The target is a GCN5-related N-acetyltransferase from Sphaerobacter: MSSTDTGIAVAHEVIERHSFALLEATRIYHTVWPDPNTRYVDVVAMLNRHAGYPGFAGLLARESTGRAVAMAYGHTTCPGQWWHDRVEPELPPESAGWLDDCFVLVELAVLPEYRRRGIARGLLERLLRSRTEARAALSTQEDNEPALALYAALGWRPIAGPMRFAPAGTPFVILGRELQGSW

The starting binder is a nanobody (VHH): QVQLQESGGGLVQAGGSLRLSCAASGTLFSSGSYGWYRQAPGKERELVASISARRRTSYADSVKGRFTISRDNAKNTVYLQMNSLKPEDTAVYYCAVSYSRSPYDPLVKTYWGQGTQVTVSS

Co-folded model of the target and the binder:
């Protein structure tokens, strides 16, 4: 048997600015990242703002009954964007220039009951396959072992950090990957 | 609305111990990342210890081995056990919380307590 018996079949749907898919992505985000001080409408506004950045690409994953269960998105990172301007000064000399011509993976979220079924890997692979940037980058919490294991298996490596984006906040590691299809 | 109330400060002799408590209300306690900061007179507020929602801890070099941060999710309380206290540890100690969010937007906020005084006499 050479089937995908250990995975789950999902259909990918493009996330567009101001779309229903974006609202479903918001629901997934809000479920995965609960924060009592961030209103649902604030997350919608944030995702729509990111969807307006140059090079935005986003995917929703739906399981066989049509339920949206995962999402991922990113965009070309540029000077003037909040994340870019916080991370660029923290790049060590060996990573200088990493954020030039670079796709930042902003979100990769899977509902808890659907994890460890290859959904996150599939979303990320499809998202990055379409990119023309030379490099990709992301931030992940240094104690997020499942995310770290996924990214390491997919060829991501540390390029900066750990660093804090907020007081009392958990430090994040900055990971990078060269994109082979974008030369 | 998130509120943080520190307690357990006081006067202690050098070499002594204190345990600070930070009671959190109006919050999703288990999803928050907590820290203790301190500010001595005339100095900047500095991070002393932090504990993530996944219970990963971090310490300033000046307190490693002497201080222990912990959290009790059932009581919505974060603790700082301070042993082998030195006069240099004298400061107002503040509890802070930040929630785990994607760091790609400035929506992240930090909430602070009112502080509790710790005085270490020689």
């Amino acid at each position: 048997m050479s089937s995908t018996d250990t995975g789950i079949a999902v259909a990918h749907e493009v996330i567009e600015r101001h779309s229903f898919a974006l609202l479903e992505a918001t629901r997934i985000y809000h479920t995965v990242w609960p924060d009592p001080n961030t209103r649902y409408v604030d997350v919608v506004a944030m995702l729509n703002r990111h969807a307006g950045y140059p090079g935005f690409a986003g995917l929703l994953a739906r399981e066989s009954t049509g339920r949206a269960v995962a999402m991922a998105y990113g965009h070309t990172t540029c000077p003037g964007q909040w994340w870019h301007d916080r991370v660029e000064p923290e790049l060590p000399p060996e990573s200088a220039g990493w954020l030039d011509d670079c796709f930042v993976l902003v979100e990769l979220a899977v509902l808890p009951e659907y994890r460890r079924r290859g959904i996150a890997r599939g979303l990320l692979e499809r998202l990055l396959r379409s990119r023309t940037e030379a490099r990709a980058a992301l931030s992940t919490q240094e104690d997020n072992e499942p995310a770290l294991a996924l990214y390491a298996a997919l060829g991501w490596r540390p390029i900066a950090g750990p660093m804090r984006f907020a007081p009392a906040g958990t430090p994040f590691v900055i990971l990078g990957r060269e994109l082979q299809g974008s030369w | 609305q998130v509120q943080l109330q520190e307690s357990g400060g006081g006067l202690v002799q050098a070499g002594g111990s204190l345990r600070l408590s930070c009671a959190a209300s109006g919050t999703l306690f288990s999803s928050g990342s907590y820290g203790w900061y301190r500010q001595a007179p005339g100095k900047e507020r500095e991070l002393v210890a932090s504990i993530s929602a996944r219970r990963r801890t971090s310490y300033a070099d000046s307190v490693k081995g002497r201080f222990t941060i912990s959290r009790d999710n059932a009581k919505n309380t974060v603790y700082l056990q301070m042993n082998s206290l030195k006069p240099e540890d004298t400061a107002v100690y503040y509890c802070a919380v930040s929630y785990s969010r994607s760091p790609y937007d400035p929506l992240v906020k930090t909430y602070w307590g009112q502080g509790t005084q710790v005085t270490v006499s020689s």

The site centres on a largely hydrophobic pocket, lined by target Trp82, Trp83, Val104, Val106, Phe165 and Phe172, which receives the binder's CDR3. Around it lie a target helix bearing Met46, Arg49 and His50, the Trp33–Thr38 and Arg164–Pro171 loops, and an acidic edge at Glu142 and Asp143 that faces CDR2. Residues are numbered sequentially along each chain, not by an antibody scheme. All structures and outcomes here are computed predictions, with nothing measured in a laboratory.

The first variant, S31T/R54M/S100A, alters each CDR. Binder Arg54 forms a salt bridge with target Asp143, hydrogen-bonds to Gln141 and lies against Asn144, while binder Ser31 and Ser100 only graze target Pro34 and Gln141, respectively. Computed binding goes down sharply. Met54 keeps just a contact with target Asp143, Thr31 stays peripheral, and Ala100 meets target Trp33. Losing a positive charge at the acidic edge is a likely cause, though it is not tested alone.

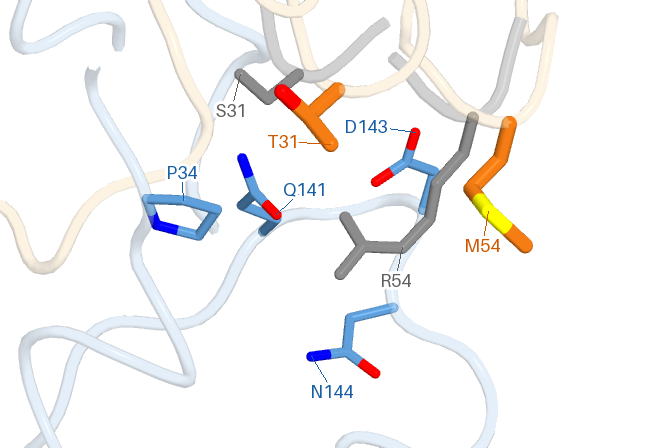
R54M and S31T, with old side chains in gray, new ones in orange, and target Pro34, Gln141, Asp143 and Asn144 in blue. Dashes in these pictures mark polar contacts in a single prediction; some don't hold up in repeat predictions, and the text doesn't count them.

In S33G/P103S/Y104V, the binder replaces Ser33, which hydrogen-bonds to target Ala168 and Thr170, and Pro103, which rests on target Phe165 and Phe172. It also replaces Tyr104, which sits in the pocket and bonds to the backbone of target Leu105 and Ser139. The variant ranks about level with the start, which remains the running best. Gly33 makes little contact, but binder Val104 still reaches target Trp83 and Val106, and Ser103 adds a hydrogen bond to target Ser139. Gains and losses may offset each other.

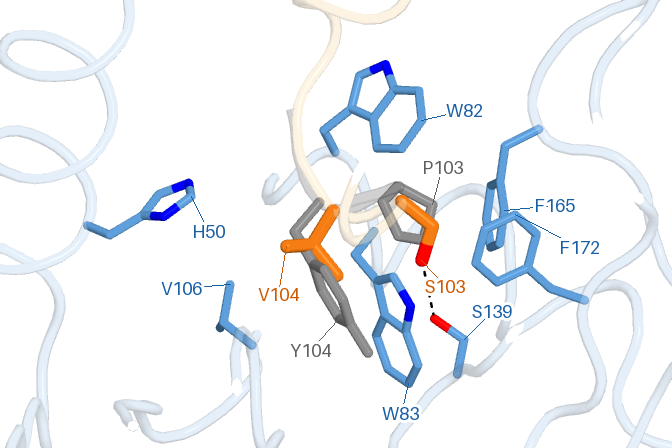
Y104V and P103S among target His50, Trp83, Val106, Ser139, Phe165 and Phe172.

Y34W/R101K/L107F changes binder Tyr34, which brushes target Ala168; Arg101, loosely near target Tyr29, Asp35 and Phe172; and Leu107, which leans on target Asp42 and Met46. The modelled interface deteriorates. Lys101 engages target Tyr29 and Trp33, and Phe107 meets target Thr38 and Met46, but binder Leu28, Ser33 and Ser102 all lose contacts. That spread suggests a small shift in how the binder sits.

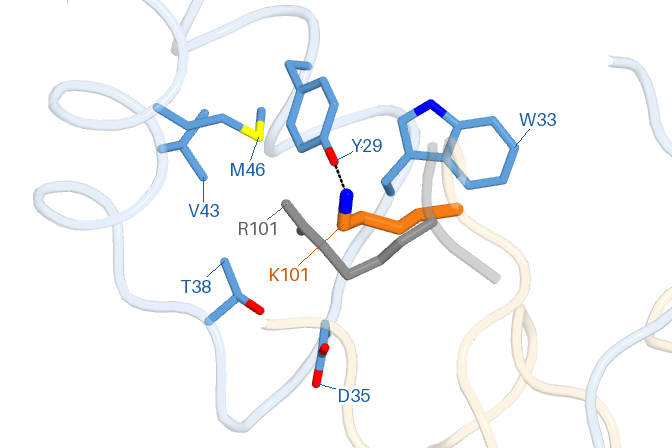
R101K with target Tyr29, Trp33, Asp35, Thr38 and Met46.

L28Y/Y104L exchanges binder Leu28, which lies along target Pro34, Asp35 and Pro36, together with Tyr104 in the pocket. This variant is predicted to bind worse. Tyr28 misses target Pro34, and Leu104 touches target Tyr29, Met46, His50 and Val106, without the tyrosine's hydrogen bonds or its contact with target Trp83. The earlier valine variant also lacks those bonds, so altered packing at either position seems the better explanation.

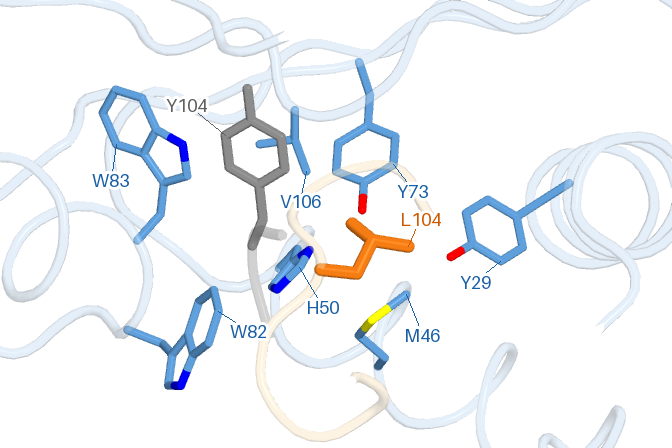
Y104L with target Tyr29, Met46, His50, Trp83 and Val106.

R56F puts an aromatic ring in place of binder Arg56, a CDR2 residue that lies against target Glu142 and Asp143 and forms a salt bridge with the former. Computed binding is essentially unchanged, and the substitution is not kept. Phe56 covers the same residues without a charge, suggesting that this salt bridge adds little.

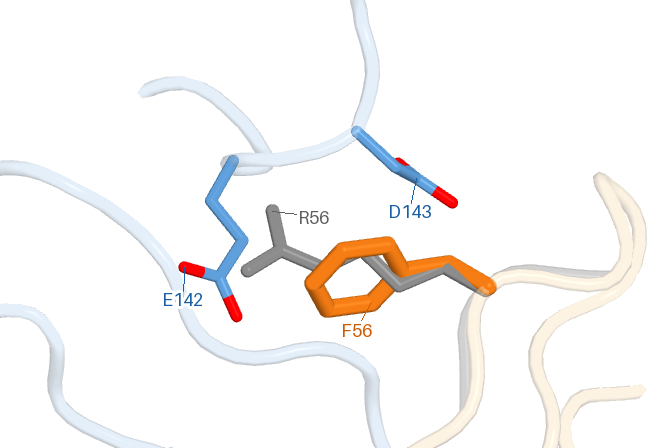
R56F beside target Glu142 and Asp143.

Y34T/S100Y alters binder residues with only glancing contacts, Tyr34 near target Ala168 and Ser100 near target Gln141. It ranks far lower than the start. Tyr100 presses against target Phe165, Ala166, Gly169 and Phe172, while binder Ser33 loses its hydrogen bonds to the backbone of that loop. The new ring may crowd the loop, although removing the bulk of Tyr34 could also unsettle CDR1.

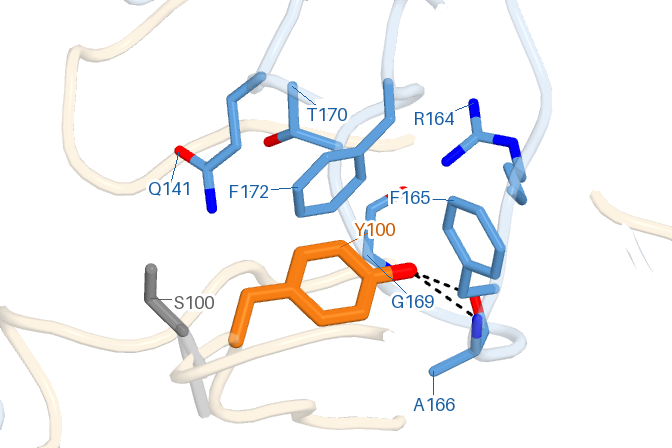
S100Y with target Gln141, Phe165, Ala166, Gly169 and Phe172.

R54L/R101M makes hydrophobic substitutions at binder Arg54, the partner of target Asp143, and Arg101, which hovers near target Asp35. The pair is predicted to diminish binding greatly. The binder cannot be placed reliably, so there are no new contacts to interpret. As with R54M, losing the charge at position 54 is a plausible cause, but position 101 may contribute.

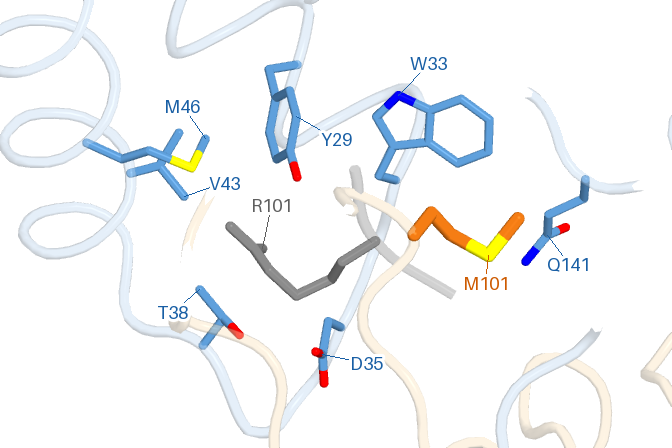
R101M with target Tyr29, Trp33, Asp35, Thr38 and Gln141.

R56K/S58N acts on CDR2, where binder Arg56 pairs with target Glu142 and binder Ser58 just reaches target Arg164. The modelled interface improves, and this variant becomes the running best. Lys56 stays against target Glu142 and Asp143 without the salt bridge, while Asn58 hydrogen-bonds to target Glu142. The longer reach of the amide may account for the gain, though neither substitution is isolated.

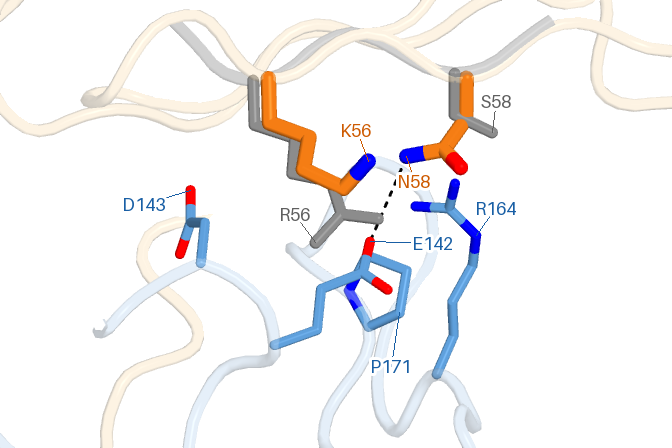
R56K and S58N with target Glu142, Asp143, Arg164 and Pro171.

On this new background, S98T adds a methyl group to binder Ser98 in CDR3, which hydrogen-bonds to the backbone of target Pro167 and touches Ala168. The ranking hardly moves, so serine stays. Thr98 preserves the bond and also meets target Gly169, while binder Arg101 loses a salt bridge to target Asp35 that it makes in the running best. There appears to be room for a small branch.

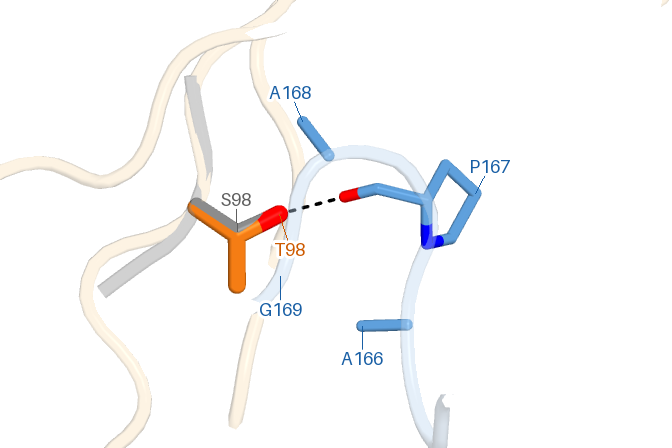
S98T against target Ala166, Pro167, Ala168 and Gly169.

R101I replaces binder Arg101, which in the running best rests on target Trp33 as well as pairing with Asp35. Computed binding goes down. Ile101 loses these contacts and merely skims target Phe172. Because the substitution comes alone, it suggests that arginine's length and charge suit the target loop around Asp35.

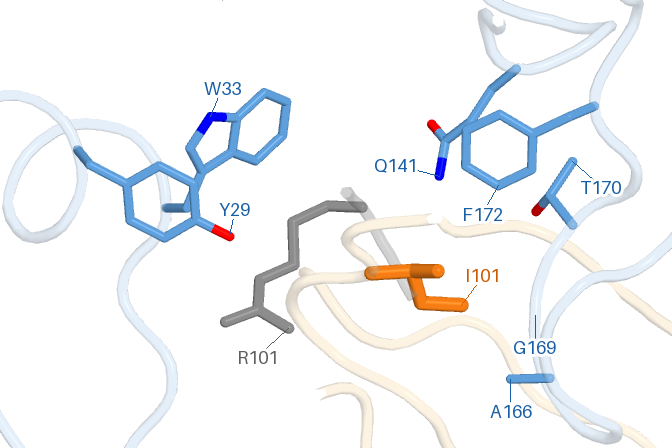
R101I with target Tyr29, Trp33, Gln141 and Phe172.

T27V swaps a hydroxyl for a methyl at binder Thr27, a CDR1 residue at the fringe of target Pro36. The variant is predicted to bind about as well as the running best and is not carried forward. Val27 is equally marginal, which probably explains why its polarity matters little.

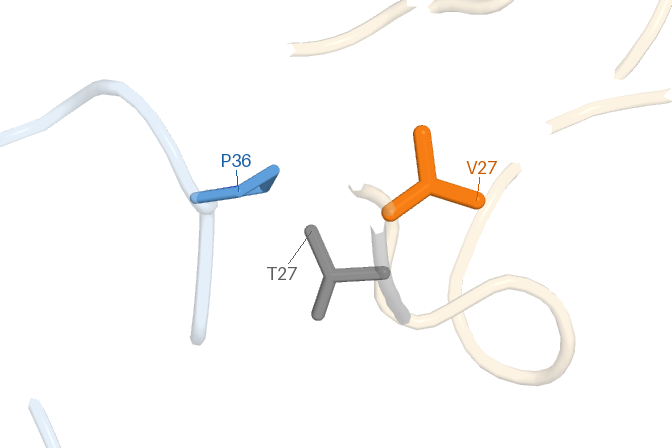
T27V near target Pro36.

R101E/S102N/Y104G reworks the CDR3 tip, where binder Arg101 pairs with target Asp35, Ser102 hydrogen-bonds to target Glu107, and Tyr104 occupies the pocket. The modelled interface deteriorates severely. Asn102 retains the bond, but Glu101 turns to target Gln141, which loses its bond to binder Arg54, and Gly104 scarcely reaches target Trp82. An emptied pocket and a reversed charge are both likely costs, and their shares cannot be separated.

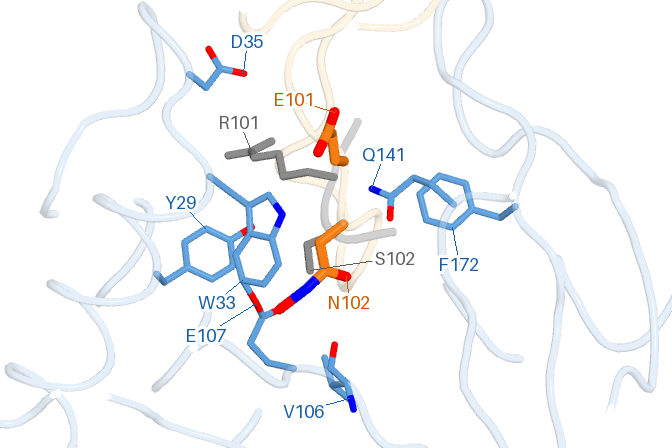
R101E and S102N with target Tyr29, Trp33, Asp35, Glu107 and Gln141.

D105S neutralizes binder Asp105, which faces the target helix, touching Met46, forming a salt bridge with Arg49 and hydrogen-bonding to His50. Predicted binding holds steady, and the running best stands. Ser105 keeps only the contact with target Met46, while binder Tyr104 gains a hydrogen bond to target Ser139 and binder Asn58 loses its bond to target Glu142. The charge at this position seems dispensable.

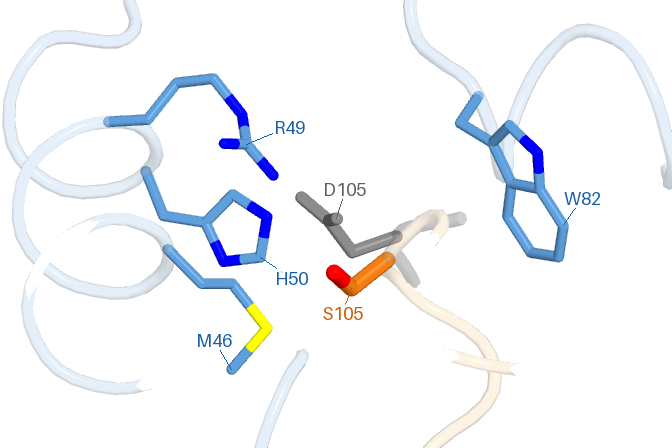
D105S with target Met46, Arg49, His50 and Trp82.

S52D introduces a carboxylate at binder Ser52 in CDR2, which hydrogen-bonds to target Asp143 and sits beside Thr170. This variant is predicted to bind far worse, and no dependable bound arrangement emerges. The likely reason, inferred from where the serine sits, is that a hydrogen-bond donor has become a negative charge directly opposite target Asp143.

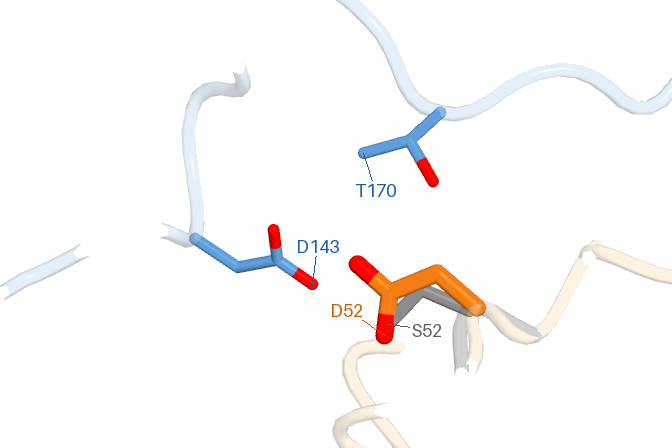
S52D laid onto the earlier design's pose, with target Asp143 and Thr170.

S98M lengthens binder Ser98, the small residue against target Pro167 and Ala168. It ranks far below the running best. Met98 spreads across target Ala166, Ala168 and Gly169 and lacks the backbone hydrogen bond, while binder Ser33 loses touch with target Gly169 and binder Asn58 no longer bonds to target Glu142. Since threonine is tolerated, methionine is probably too large for this close approach.

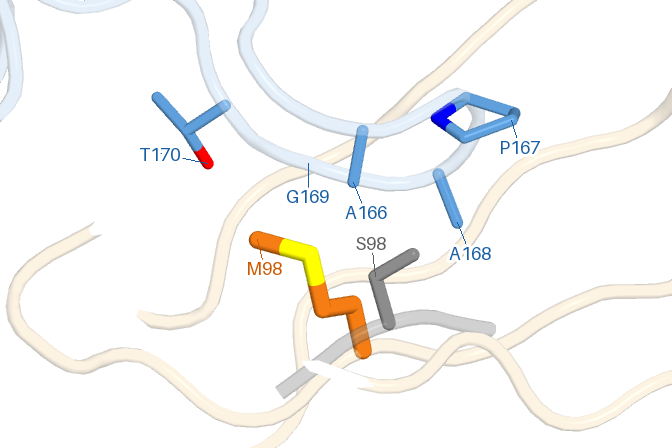
S98M along the target loop from Ala166 to Thr170.

S100D places a carboxylate at binder Ser100, which has only faint contact with target Gln141, Gly169 and Phe172. The substitution is predicted to boost binding and joins R56K/S58N in the running best. Asp100 hydrogen-bonds to target Gln141 and to the side chain and backbone of Thr170, and it touches Trp33. Binder Ser98 also gains bonds to the backbone of target Ala168 and Gly169. A compact acceptor seems to reach donors that serine misses, without the bulk of tyrosine.

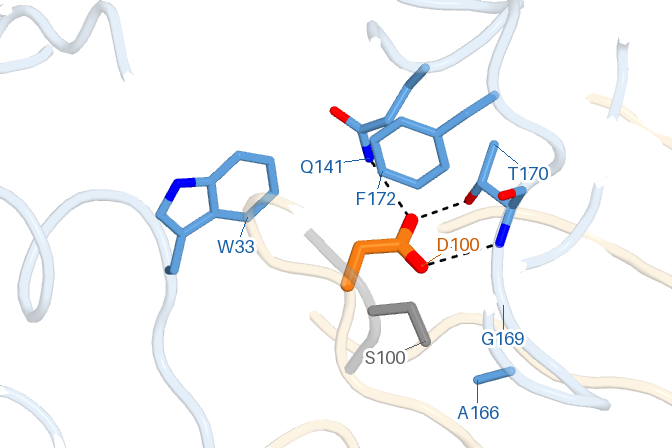
S100D with target Trp33, Gln141, Gly169, Thr170 and Phe172.

S52T/S98A/D105E changes binder Ser52, bonded to target Asp143; Ser98, bonded to the backbone of target Ala168 and Gly169; and Asp105, paired with target Arg49. Computed binding goes up, and all three substitutions are kept. Thr52 retains its bond and adds packing against target Asp143 and Thr170. Glu105 keeps the salt bridge and hydrogen-bonds to target His50. Ala98 gives up its bonds, but binder Tyr37 and Thr110 make new ones to the same loop. A closer fit at any of these positions could explain the gain.

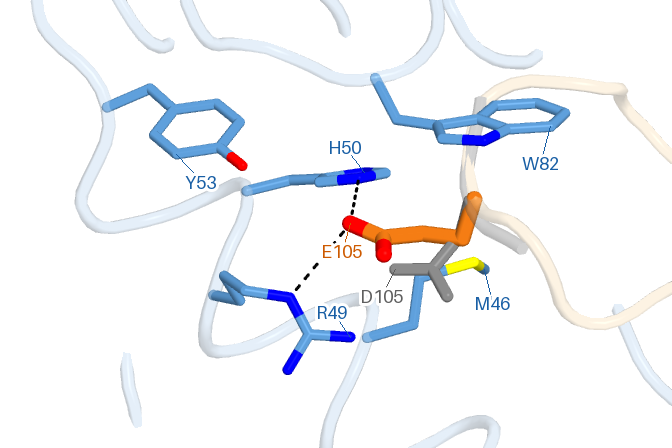
D105E with target Met46, Arg49, His50, Tyr53 and Trp82.

The best design overall carries S52T/R56K/S58N/S98A/S100D/D105E, ranks far higher than the start and has a confidently predicted interface. Its sequence is: QVQLQESGGGLVQAGGSLRLSCAASGTLFSSGSYGWYRQAPGKERELVASITARRKTNYADSVKGRFTISRDNAKNTVYLQMNSLKPEDTAVYYCAVAYDRSPYEPLVKTYWGQGTQVTVSS

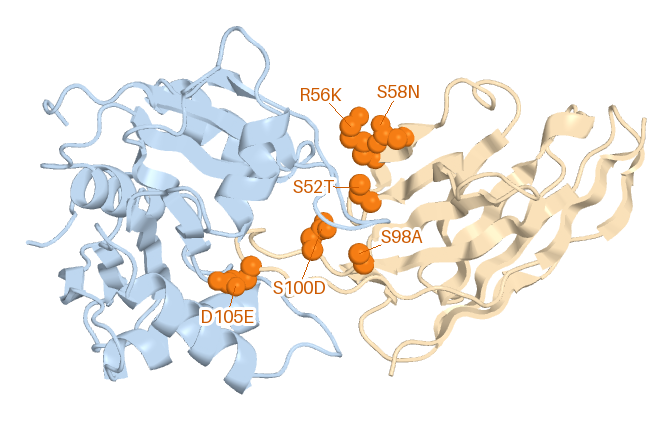
The whole final complex, with the target in pale blue, the binder in pale orange and side chains that differ from the start as orange spheres.

The predictions favor a CDR3 that fills the hydrophobic pocket and makes polar contacts around its rim. Binder Pro103, Tyr104 and Pro106 supply the packing, although serine at 103 and valine at 104 are tolerated together alongside S33G. The clearest single-substitution evidence supports binder Asp100, facing target Gln141 and Thr170, and binder Arg101, facing target Trp33 and Asp35. Binder Ser102 bonds to target Glu107, and glutamate at binder position 105 fits target Arg49 and His50, though a charge there appears optional.

At the acidic edge, the predictions favor a small hydroxyl side chain at binder position 52 and, judging from combined substitutions, arginine at 54. Position 56 is permissive, and lysine there ranks higher when paired with asparagine at 58. Against the target loop around Pro167 and Ala168, binder position 98 is best kept small, with framework Tyr37 and Trp112 lying alongside. Binder Leu28 and Tyr99 cover target Asp35 and Pro36.

The changes to avoid, on these predictions, are a negative charge at binder position 52, a long side chain at 98 and a hydrophobic replacement for Arg101. Less certainly, because they come with other substitutions, the same goes for a hydrophobic residue at 54, a large ring at 100 and glycine at 104.